# Antibody recognition of an acidic site on the SecDF P1 head subdomain

A surface that mixes carboxylates with small nonpolar side chains poses a chemical problem: a binder must cover the nonpolar patches without stripping water from charges it cannot satisfy. The site studied here, on the SecDF P1 head subdomain domain-containing protein of *Pelagibacterium*, was of this kind, with glutamates and alanines interspersed across β-strands and a helix. All structures and effects on binding described here were computed, and none was measured in a laboratory.

Target sequence: MRKIVFSLVLGLWASMGFATASAAETLVLDIEEAAMAVDGQTGRPVLDIRLEAGSAKTFGDLTVRHLSEVLDVVLDGKILTSPRVQSPILEGSLRITGDFSEAEVEAMAERIASGATFEVRTGTP

Starting antibody Fv: VH: EVQLVESGGGLVQPGGSLRLSCAASGFTLSFGIMHWVRQAPGKGLEWVASIRPALGGTSYADSVKGRFTISADTSKNTAYLQMNSLRAEDTAVYYCARLFRRSGGRARMYWGQGTLVTVSS VL: DIQMTQSPSSLSASVGDRVTITCRASQSILNLLAWYQQKPGKAPKLLIYSASNLESGVPSRFSGSRSGTDFTLTISSLQPEDFATYYCQQNGLLSSLILTFGQGTKVEIK

Modelled complex:
């Protein structure tokens, strides 16, 4: 089995304003499946997300437009992580990494399954 | 389309062994959690075992601990239930099931058609 | 572990009756509860997922609701084809790797 995993860089991004060349966007993502996994390299809990086909396309297009920019990943209005887009994400698969416990990742999957909004937001123009 | 197809049921004597298979299609088994659920004649639904295939984490009902083993082969997209030391009370239709955690409050369990295991002399 | 307490275990009703079946979870499961209908000799059929969402092809007389850890399946006007056994099932707390079913409610013709 082959999957492309989007690796996220942890950190606080208070000084990232110089990379914003595109109009700000918010994109609500429809998720076909969210599940807890363990990253084989780090041993840490992660949230794996497979997007529905429509969202896979629109998300892919968004990552092309915002290459090298910071992308806020938002669940239920709360920012989970803010990675920089290092390459286009065209396969519709996301791996959300961070300093999360197993319980926190399971809670994210439960929130998604129970109706929480999952979205991505780009910076201002 | 998501499909789960159980196989391997049949007639077996008490103390015997049987291995059930759950062939999955329309999704990748290594993602999420697979379950076995059984129903004895005239009885309710009873959860039996679960596995998180990517990680090998497992859980079992008290009634089957030490006798049944759930496993998965992600290269074949198939989950298994190895049943040893079978007893008459293990007679049931065995279902495999898979939860999808979709967004928008659309989480849903998919079930196979079931396979009958009969434990009798 | 999560326990599901389903009531009543059986009930008798007539066509046209309003039928209510309840399940209580021993701890919070959010809205991650499903309702199934099962007829003799058949596999369980999904009616309601995530507490209140009607499965495709299920008649609108079926509805589900949640209040905290209390969940309710309602059949607004019972039809002849609704005489069956109904099960609730928690389907979402992955940290325990456990599914839990209610013991079932048999709905019989009065």
């Amino acid at each position: 089995m082959r999957k492309i995993v989007f690796s996220l860089v942890l950190g606080l991004w208070a000084s990232m304003g110089f990379a914003t060349a595109s109009a700000a966007e918010t994109l609500v993502l429809d998720i076909e499946e969210a599940a807890m996994a363990v990253d084989g390299q780090t041993g840490r809990p992660v949230l794996d997300i497979r997007l529905e086909a429509g969202s896979a396309k629109t998300f892919g297009d968004l990552t092309v437009r915002h290459l090298s920019e910071v992308l806020d990943v938002v669940l239920d209005g709360k920012i989970l992580t803010s990675p920089r887009v290092q390459s286009p994400i065209l396969e519709g698969s996301l791996r959300i990494t961070g300093d999360f416990s197993e319980a926190e990742v399971e809670a994210m999957a439960e929130r998604i399954a129970s109706g929480a909004t999952f979205e991505v937001r780009t910076g201002t123009p | 389309e998501v499909q789960l197809v159980e196989s391997g049921g049949g007639l077996v004597q008490p103390g015997g062994s049987l291995r059930l298979s759950c062939a999955a299609s329309g999704f990748t088994l290594s993602f999420g959690i697979m379950h076995w659920v059984r129903q004895a004649p005239g009885k309710g639904l009873e959860w039996v075992a679960s596995i998180r295939p990517a990680l090998g984490g497992t859980s079992y009902a008290d009634s089957v601990k030490g006798r049944f083993t759930i496993s998965a082969d992600t290269s074949k997209n198939t989950a298994y239930l190895q049943m040893n030391s079978l007893r008459a009370e293990d007679t049931a239709v065995y279902y495999c099931a898979r939860l999808f955690r979709r967004s928008g409050g659309r989480a849903r369990m998919y079930w196979g058609q079931g396979t009958l295991v009969t434990v009798s002399s | 572990d999560i326990q599901m307490t389903q009531s009543p275990s059986s009930l008798s009703a007539s066509v046209g009756d309003r039928v209510t079946i309840t399940c209580r979870a021993s701890q919070s499961i959010l809205n991650l509860l499903a309702w199934y209908q099962q007829k003799p000799g058949k596999a369980p059929k999904l009616l309601i997922y995530s507490a209140s969402n009607l499965e495709s092809g299920v008649p609108s007389r079926f509805s589900g609701s949640r209040s905290g850890t209390d969940f309710t399946l309602t059949i607004s006007s019972l039809q002849p084809e609704d005489f069956a056994t109904y099960y609730c099932q928690q389907n979402g707390l992955l940290s325990s790797l456990i599914l839990t079913f209610g013991q079932g409610t048999k709905v019989e013709i009065k």

HC and LC denote the antibody's heavy and light chains, each numbered sequentially. Every design was made from, and compared with, the best one so far, termed the incumbent.

## 1. HC Leu99Glu, Arg101Pro and Ser103Gly with LC Leu32Tyr

In CDR-H3, HC Leu99 grazed target Glu33, while HC Arg101 formed a main-chain hydrogen bond with target Ala34, paired with Glu106 and lay against Ala109 and Ala113. HC Ser103 hydrogen-bonded to target Ile31, and LC Leu32 covered target Glu110, Ala113 and Ser114.

Together, the mutations were predicted to destabilize the complex severely, and no reliable binding mode emerged. Proline lacks an amide hydrogen and glycine a hydroxyl, so lost hydrogen bonds were plausible, but no single mutation could be blamed.

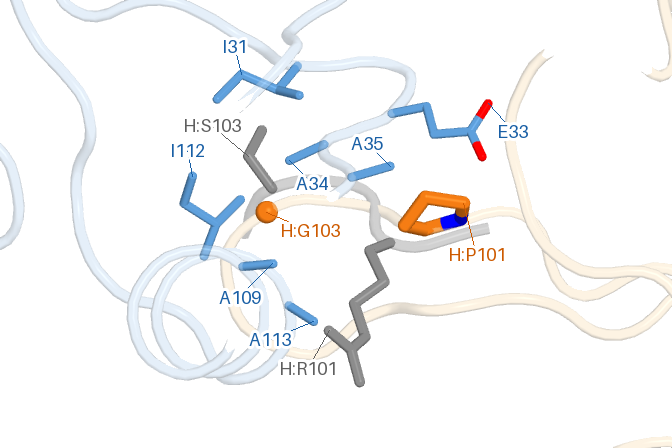
HC Arg101Pro and Ser103Gly are overlaid on the earlier pose near target Ile31, Ala34 and Ala109, with old side chains gray, new ones orange and target residues blue. Here and below, any dashes link polar atoms that lie close in one sampled model; the description keeps to bonds found in a majority of the models.

## 2. HC Arg102Tyr

HC Arg102, in CDR-H3, rested against target Glu32 and formed a salt bridge with it. Tyrosine was predicted to be highly damaging. The antibody could not be placed with confidence, probably because a neutral ring could not replace the charge pairing.

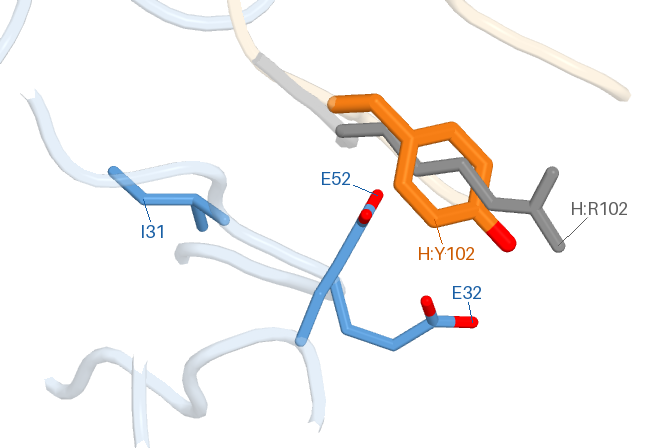
HC Arg102Tyr is superimposed on the earlier pose beside target Ile31, Glu32 and Glu52.

## 3. HC Arg102Ser and Ala107Arg with LC Leu94Ile and Ser95Pro

HC Arg102 paired with target Glu32, and HC Ala107 touched target Ala113. In CDR-L3, LC Leu94 leaned on target Glu106, which LC Ser95 only brushed.

A large destabilization was predicted, again without a dependable pose. Losing the Glu32 salt bridge may have sufficed, although the other mutations could have contributed.

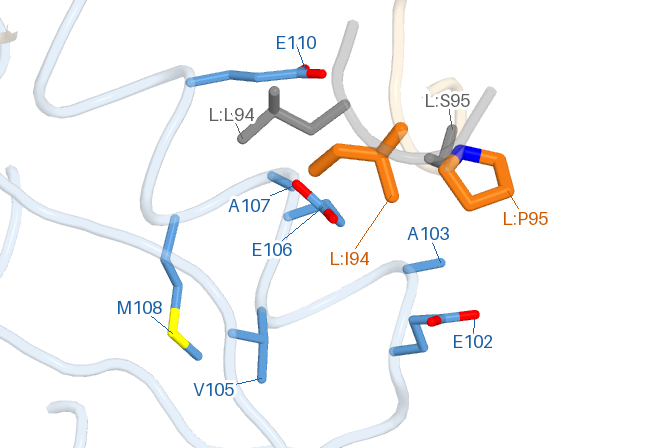
LC Leu94Ile and Ser95Pro are overlaid on the earlier pose near target Ala103, Glu106 and Glu110.

## 4. HC Arg98Lys

At the base of CDR-H3, HC Arg98 formed a salt bridge with target Glu33. Lysine was predicted to be tolerated, with no clear gain, so the starting design remained the incumbent. The salt bridge persisted and HC Phe31 additionally reached target Ala34, suggesting that either cation could serve here.

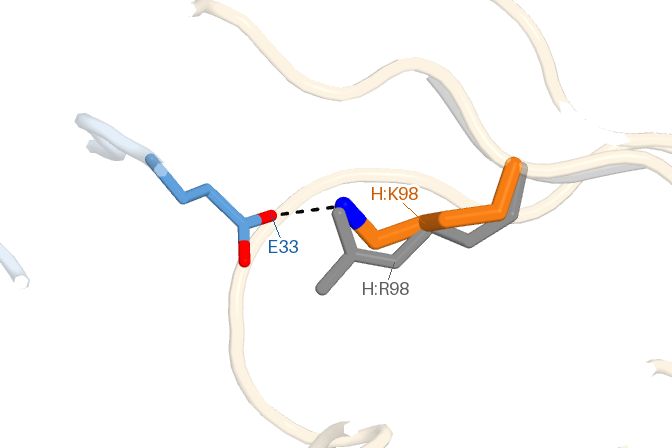
HC Arg98Lys is shown with target Glu33.

## 5. HC Ala54Gly and Leu55Tyr with LC Ser50Gly and Ser95Leu

In CDR-H2, HC Ala54 made no persistent contact and HC Leu55 lay against target Val38. LC Ser50, in CDR-L2, and LC Ser95 were only marginally in touch with target Ala113 and Glu106, respectively.

This combination was predicted to stabilize the complex greatly, and it became the incumbent. HC Tyr55 spanned target Met36, Val38 and Glu102, hydrogen-bonding to the last, while LC Leu95 settled against target Ala103 and Glu106. Neither glycine engaged the target steadily, and contacts of HC Ala107 with target Ala113 and LC Leu93 with target Glu110 lapsed. The larger side chains probably extended the interface along the helix, though credit could not be apportioned from this design.

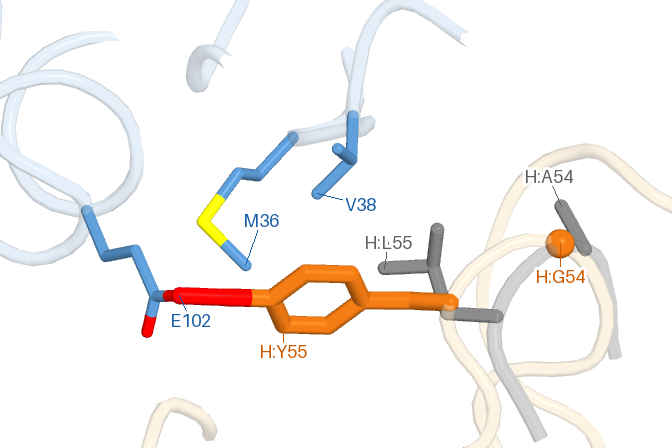
HC Leu55Tyr and Ala54Gly are shown with target Met36, Val38 and Glu102.

## 6. HC Arg98Lys in the new background

HC Arg98 still paired with target Glu33 in the incumbent. This time lysine was predicted to be advantageous, and it was carried forward. The salt bridge remained, and HC Phe31, in CDR-H1, gained contact with target Ala34 and Arg50. The smaller cation may have let that ring settle against the strands; comparison with design 4 suggested that the benefit depended on the surrounding sequence.

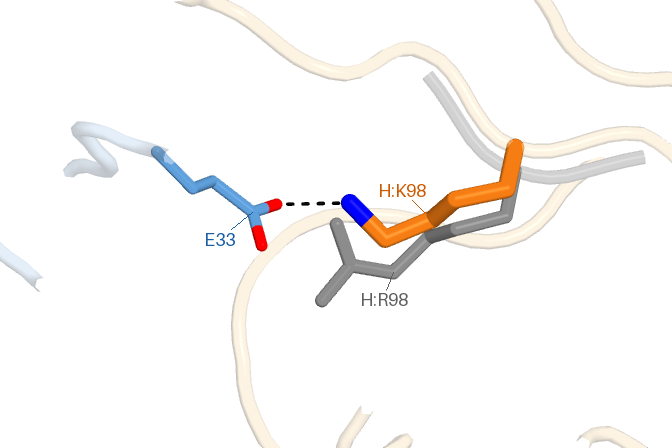
HC Arg98Lys is drawn beside target Glu33.

## 7. LC Leu95Ser

LC Leu95 lay across target Glu102, Ala103 and Glu106. Restoring serine was predicted to destabilize the complex, and leucine was kept. Serine made no lasting contact, presumably being too short and polar to cover the alanine and the glutamates' methylene groups. This reversion isolated LC Leu95 as a useful component of design 5.

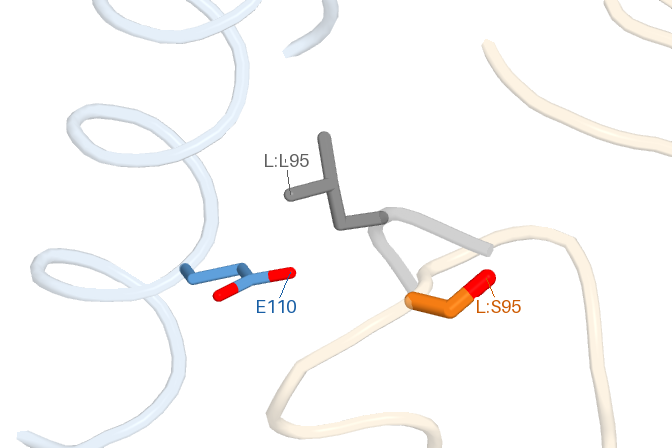
LC Leu95Ser is shown near target Glu110, with the old binder laid onto the new pose.

## 8. LC Leu94Val

In the incumbent, LC Leu94 made only glancing contact with target Glu106 and Glu110. Valine was predicted to be severely damaging. It grazed the same residues, while LC Leu95 lost contact with target Glu102. A β-branched side chain may have reshaped CDR-L3, but the contacts did not account for so large an effect.

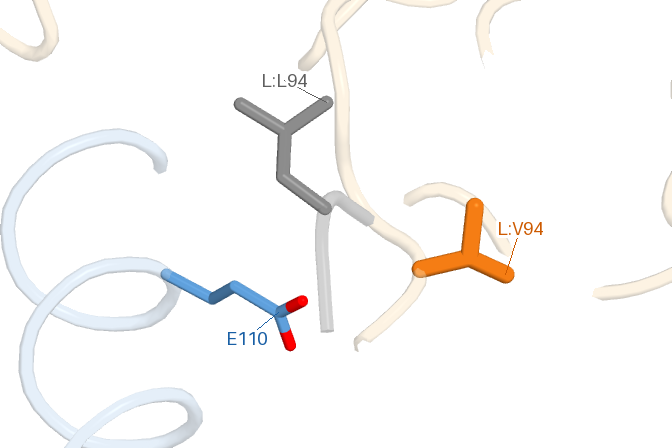
LC Leu94Val appears near target Glu110, with the old binder superimposed on the new pose.

## 9. HC Ser103Phe

HC Ser103 nestled against target Ile31, hydrogen-bonding to its backbone through both main chain and side chain. Phenylalanine was predicted to destabilize the complex greatly, leaving the binding mode uncertain. The likely cause was loss of the hydroxyl, perhaps compounded by crowding at the edge of the strand.

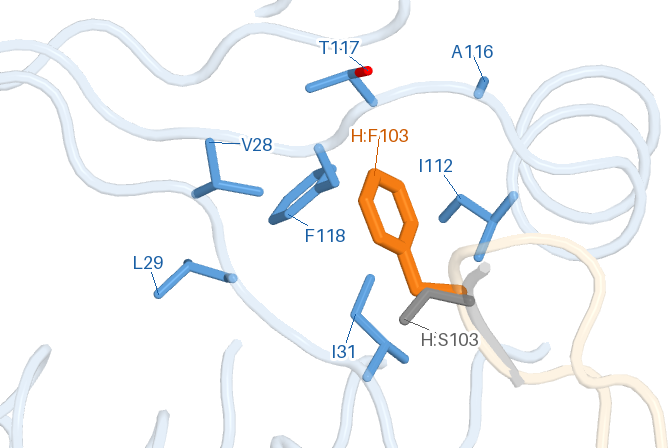
HC Ser103Phe is shown with target Leu29, Ile31, Ile112 and Phe118.

## 10. HC Arg101Leu

HC Arg101 combined a main-chain hydrogen bond to target Ala34, a salt bridge to Glu106 and contact with Ala109 and Ala113. Leucine was predicted to be advantageous, and this design became the incumbent.

The salt bridge disappeared, but the other interactions survived, and HC Gly105 gained a main-chain hydrogen bond to target Ala113. A nonpolar side chain probably suited the alanine patch better, particularly as HC Arg52 had offered target Glu106 another cationic partner from the outset.

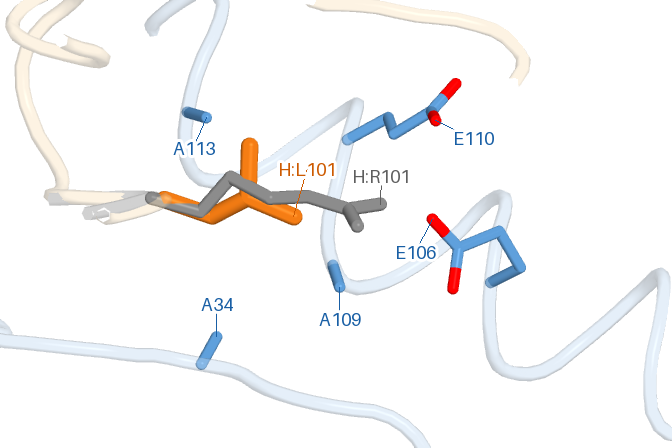
HC Arg101Leu is shown among target Ala34, Glu106, Ala109 and Ala113.

## 11. HC Arg102Trp

HC Arg102 had kept its salt bridge and close contact with target Glu32. The prediction for tryptophan was a severe destabilization, with no trustworthy pose. Tyrosine, tryptophan and, alongside other mutations, serine had now all fared badly, which pointed to the missing charge more than to size.

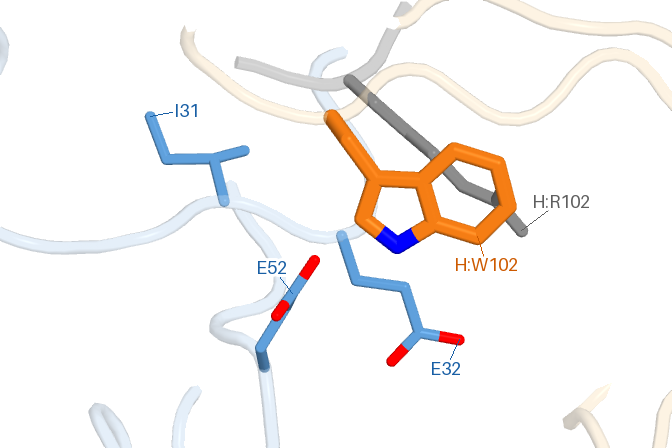
HC Arg102Trp is drawn with target Ile31, Glu32 and Glu52.

## 12. HC Tyr55Leu, Lys98Arg and Leu101Tyr with LC Leu95Ser

HC Tyr55 contacted target Val38 and Glu102, HC Lys98 paired with target Glu33, and HC Leu101 bonded to target Ala34 while covering Ala109 and Ala113. LC Leu95 rested on target Glu102, Ala103 and Glu106.

The set was predicted to be highly damaging. HC Leu55 met target Met36, Ala37 and Val38 but lost the Glu102 hydrogen bond, and LC Ser95 merely skimmed target Glu106. HC Arg98 kept the salt bridge, whereas HC Phe31 withdrew from target Glu33, Ile49 and Arg50. HC Tyr101 preserved leucine's interactions and, like LC Leu93, reached target Glu110. The reversions plausibly outweighed these additions, so tyrosine at HC 101 could not be judged separately.

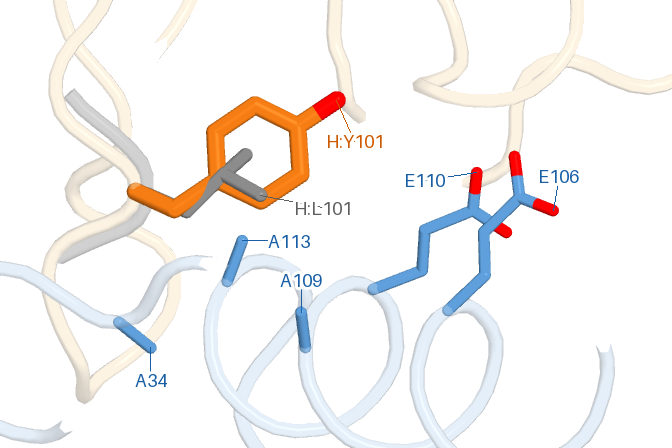
HC Leu101Tyr is shown with target Ala34, Ala109, Glu110 and Ala113.

## 13. HC Ser103Leu

HC Ser103 remained hydrogen-bonded to the backbone of target Ile31. Leucine was predicted to destabilize the complex profoundly, and no convincing pose was found. Like phenylalanine and the glycine of design 1, it lacked a hydroxyl, supporting the inference that this position needed serine's short-range hydrogen bond.

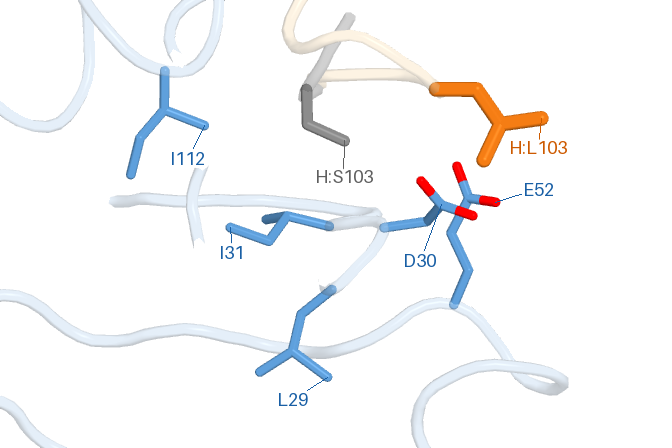
HC Ser103Leu is overlaid on the earlier pose near target Leu29, Asp30 and Ile31.

## 14. HC Leu101Gln

HC Leu101 covered target Ala109 and Ala113, its main chain bonded to Ala34. Glutamine was predicted to be damaging, and leucine stayed. These interactions persisted, although HC Phe31 lost contact with target Arg50. As with arginine, a polar group was probably more costly to desolvate against the alanines' methyl groups.

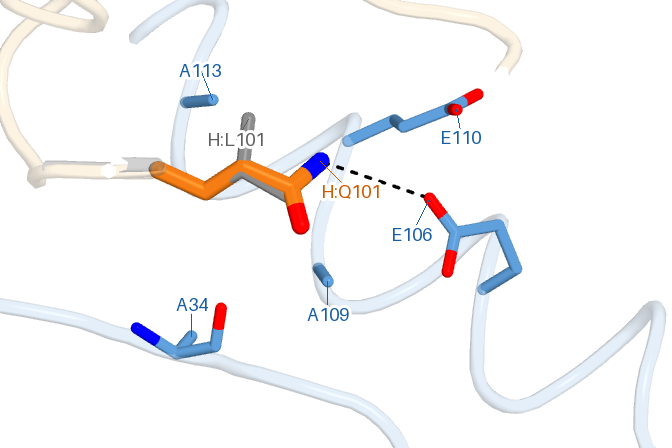
HC Leu101Gln is drawn among target Ala34, Ala109 and Ala113.

## 15. HC Phe27Tyr, Phe31Leu, Leu101His and Ser103Lys

In CDR-H1, HC Phe27 brushed target Arg50, and HC Phe31 spread over target Glu33, Ala35, Asp48, Ile49 and Arg50. HC Leu101 engaged target Ala34 and the helix alanines, while HC Ser103 held target Ile31.

These mutations were predicted to be severely damaging, and the antibody's position was left unresolved. Replacing HC Ser103 might alone have explained this, so the separate effects remained unknown.

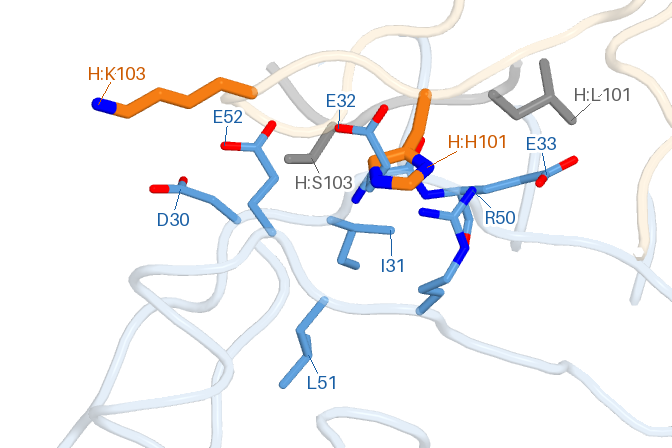
HC Leu101His and Ser103Lys are overlaid on the earlier pose, with target Ile31, Glu32, Glu33 and Arg50 drawn.

## The resulting antibody

Design 10 was the best overall. It carried HC Ala54Gly, Leu55Tyr, Arg98Lys and Arg101Leu with LC Ser50Gly and Ser95Leu, and was predicted to form a far more stable complex than the starting antibody, with a confidently modelled interface.

Final sequence: VH: EVQLVESGGGLVQPGGSLRLSCAASGFTLSFGIMHWVRQAPGKGLEWVASIRPGYGGTSYADSVKGRFTISADTSKNTAYLQMNSLRAEDTAVYYCAKLFLRSGGRARMYWGQGTLVTVSS VL: DIQMTQSPSSLSASVGDRVTITCRASQSILNLLAWYQQKPGKAPKLLIYGASNLESGVPSRFSGSRSGTDFTLTISSLQPEDFATYYCQQNGLLLSLILTFGQGTKVEIK

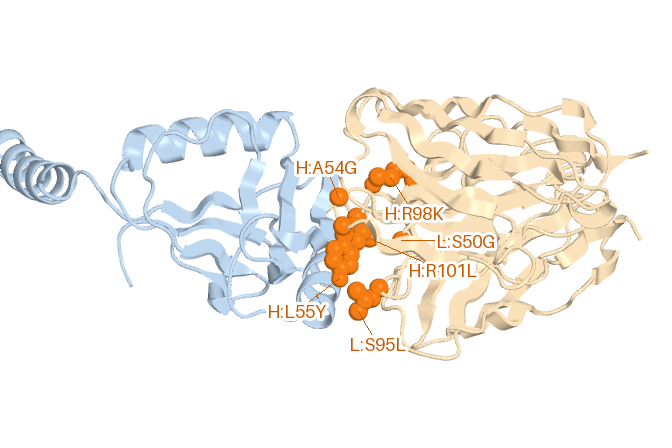
The whole final complex is shown with the target pale blue, the antibody pale orange and side chains differing from the start as orange spheres.

## Requirements of the site

Along the target's strands, the predictions favored precise polar partners: arginine at HC 102 for Glu32, a cation at HC 98 for Glu33 (lysine in the improved background), and serine at HC 103 for the backbone of Ile31. Along the helix they favored nonpolar cover, with leucine at HC 101 over target Ala109 and Ala113 and at LC 95 over target Ala103.

HC Tyr55 and Phe31 supplied broad aromatic contact, though neither was tested alone. HC Arg52 and Arg106, paired with target Glu106 and Glu52, were never varied. The predictions argued against neutral residues at HC 102, bulky replacements at HC 103, glutamine or arginine in place of leucine at HC 101, and shortening LC Leu94 or Leu95.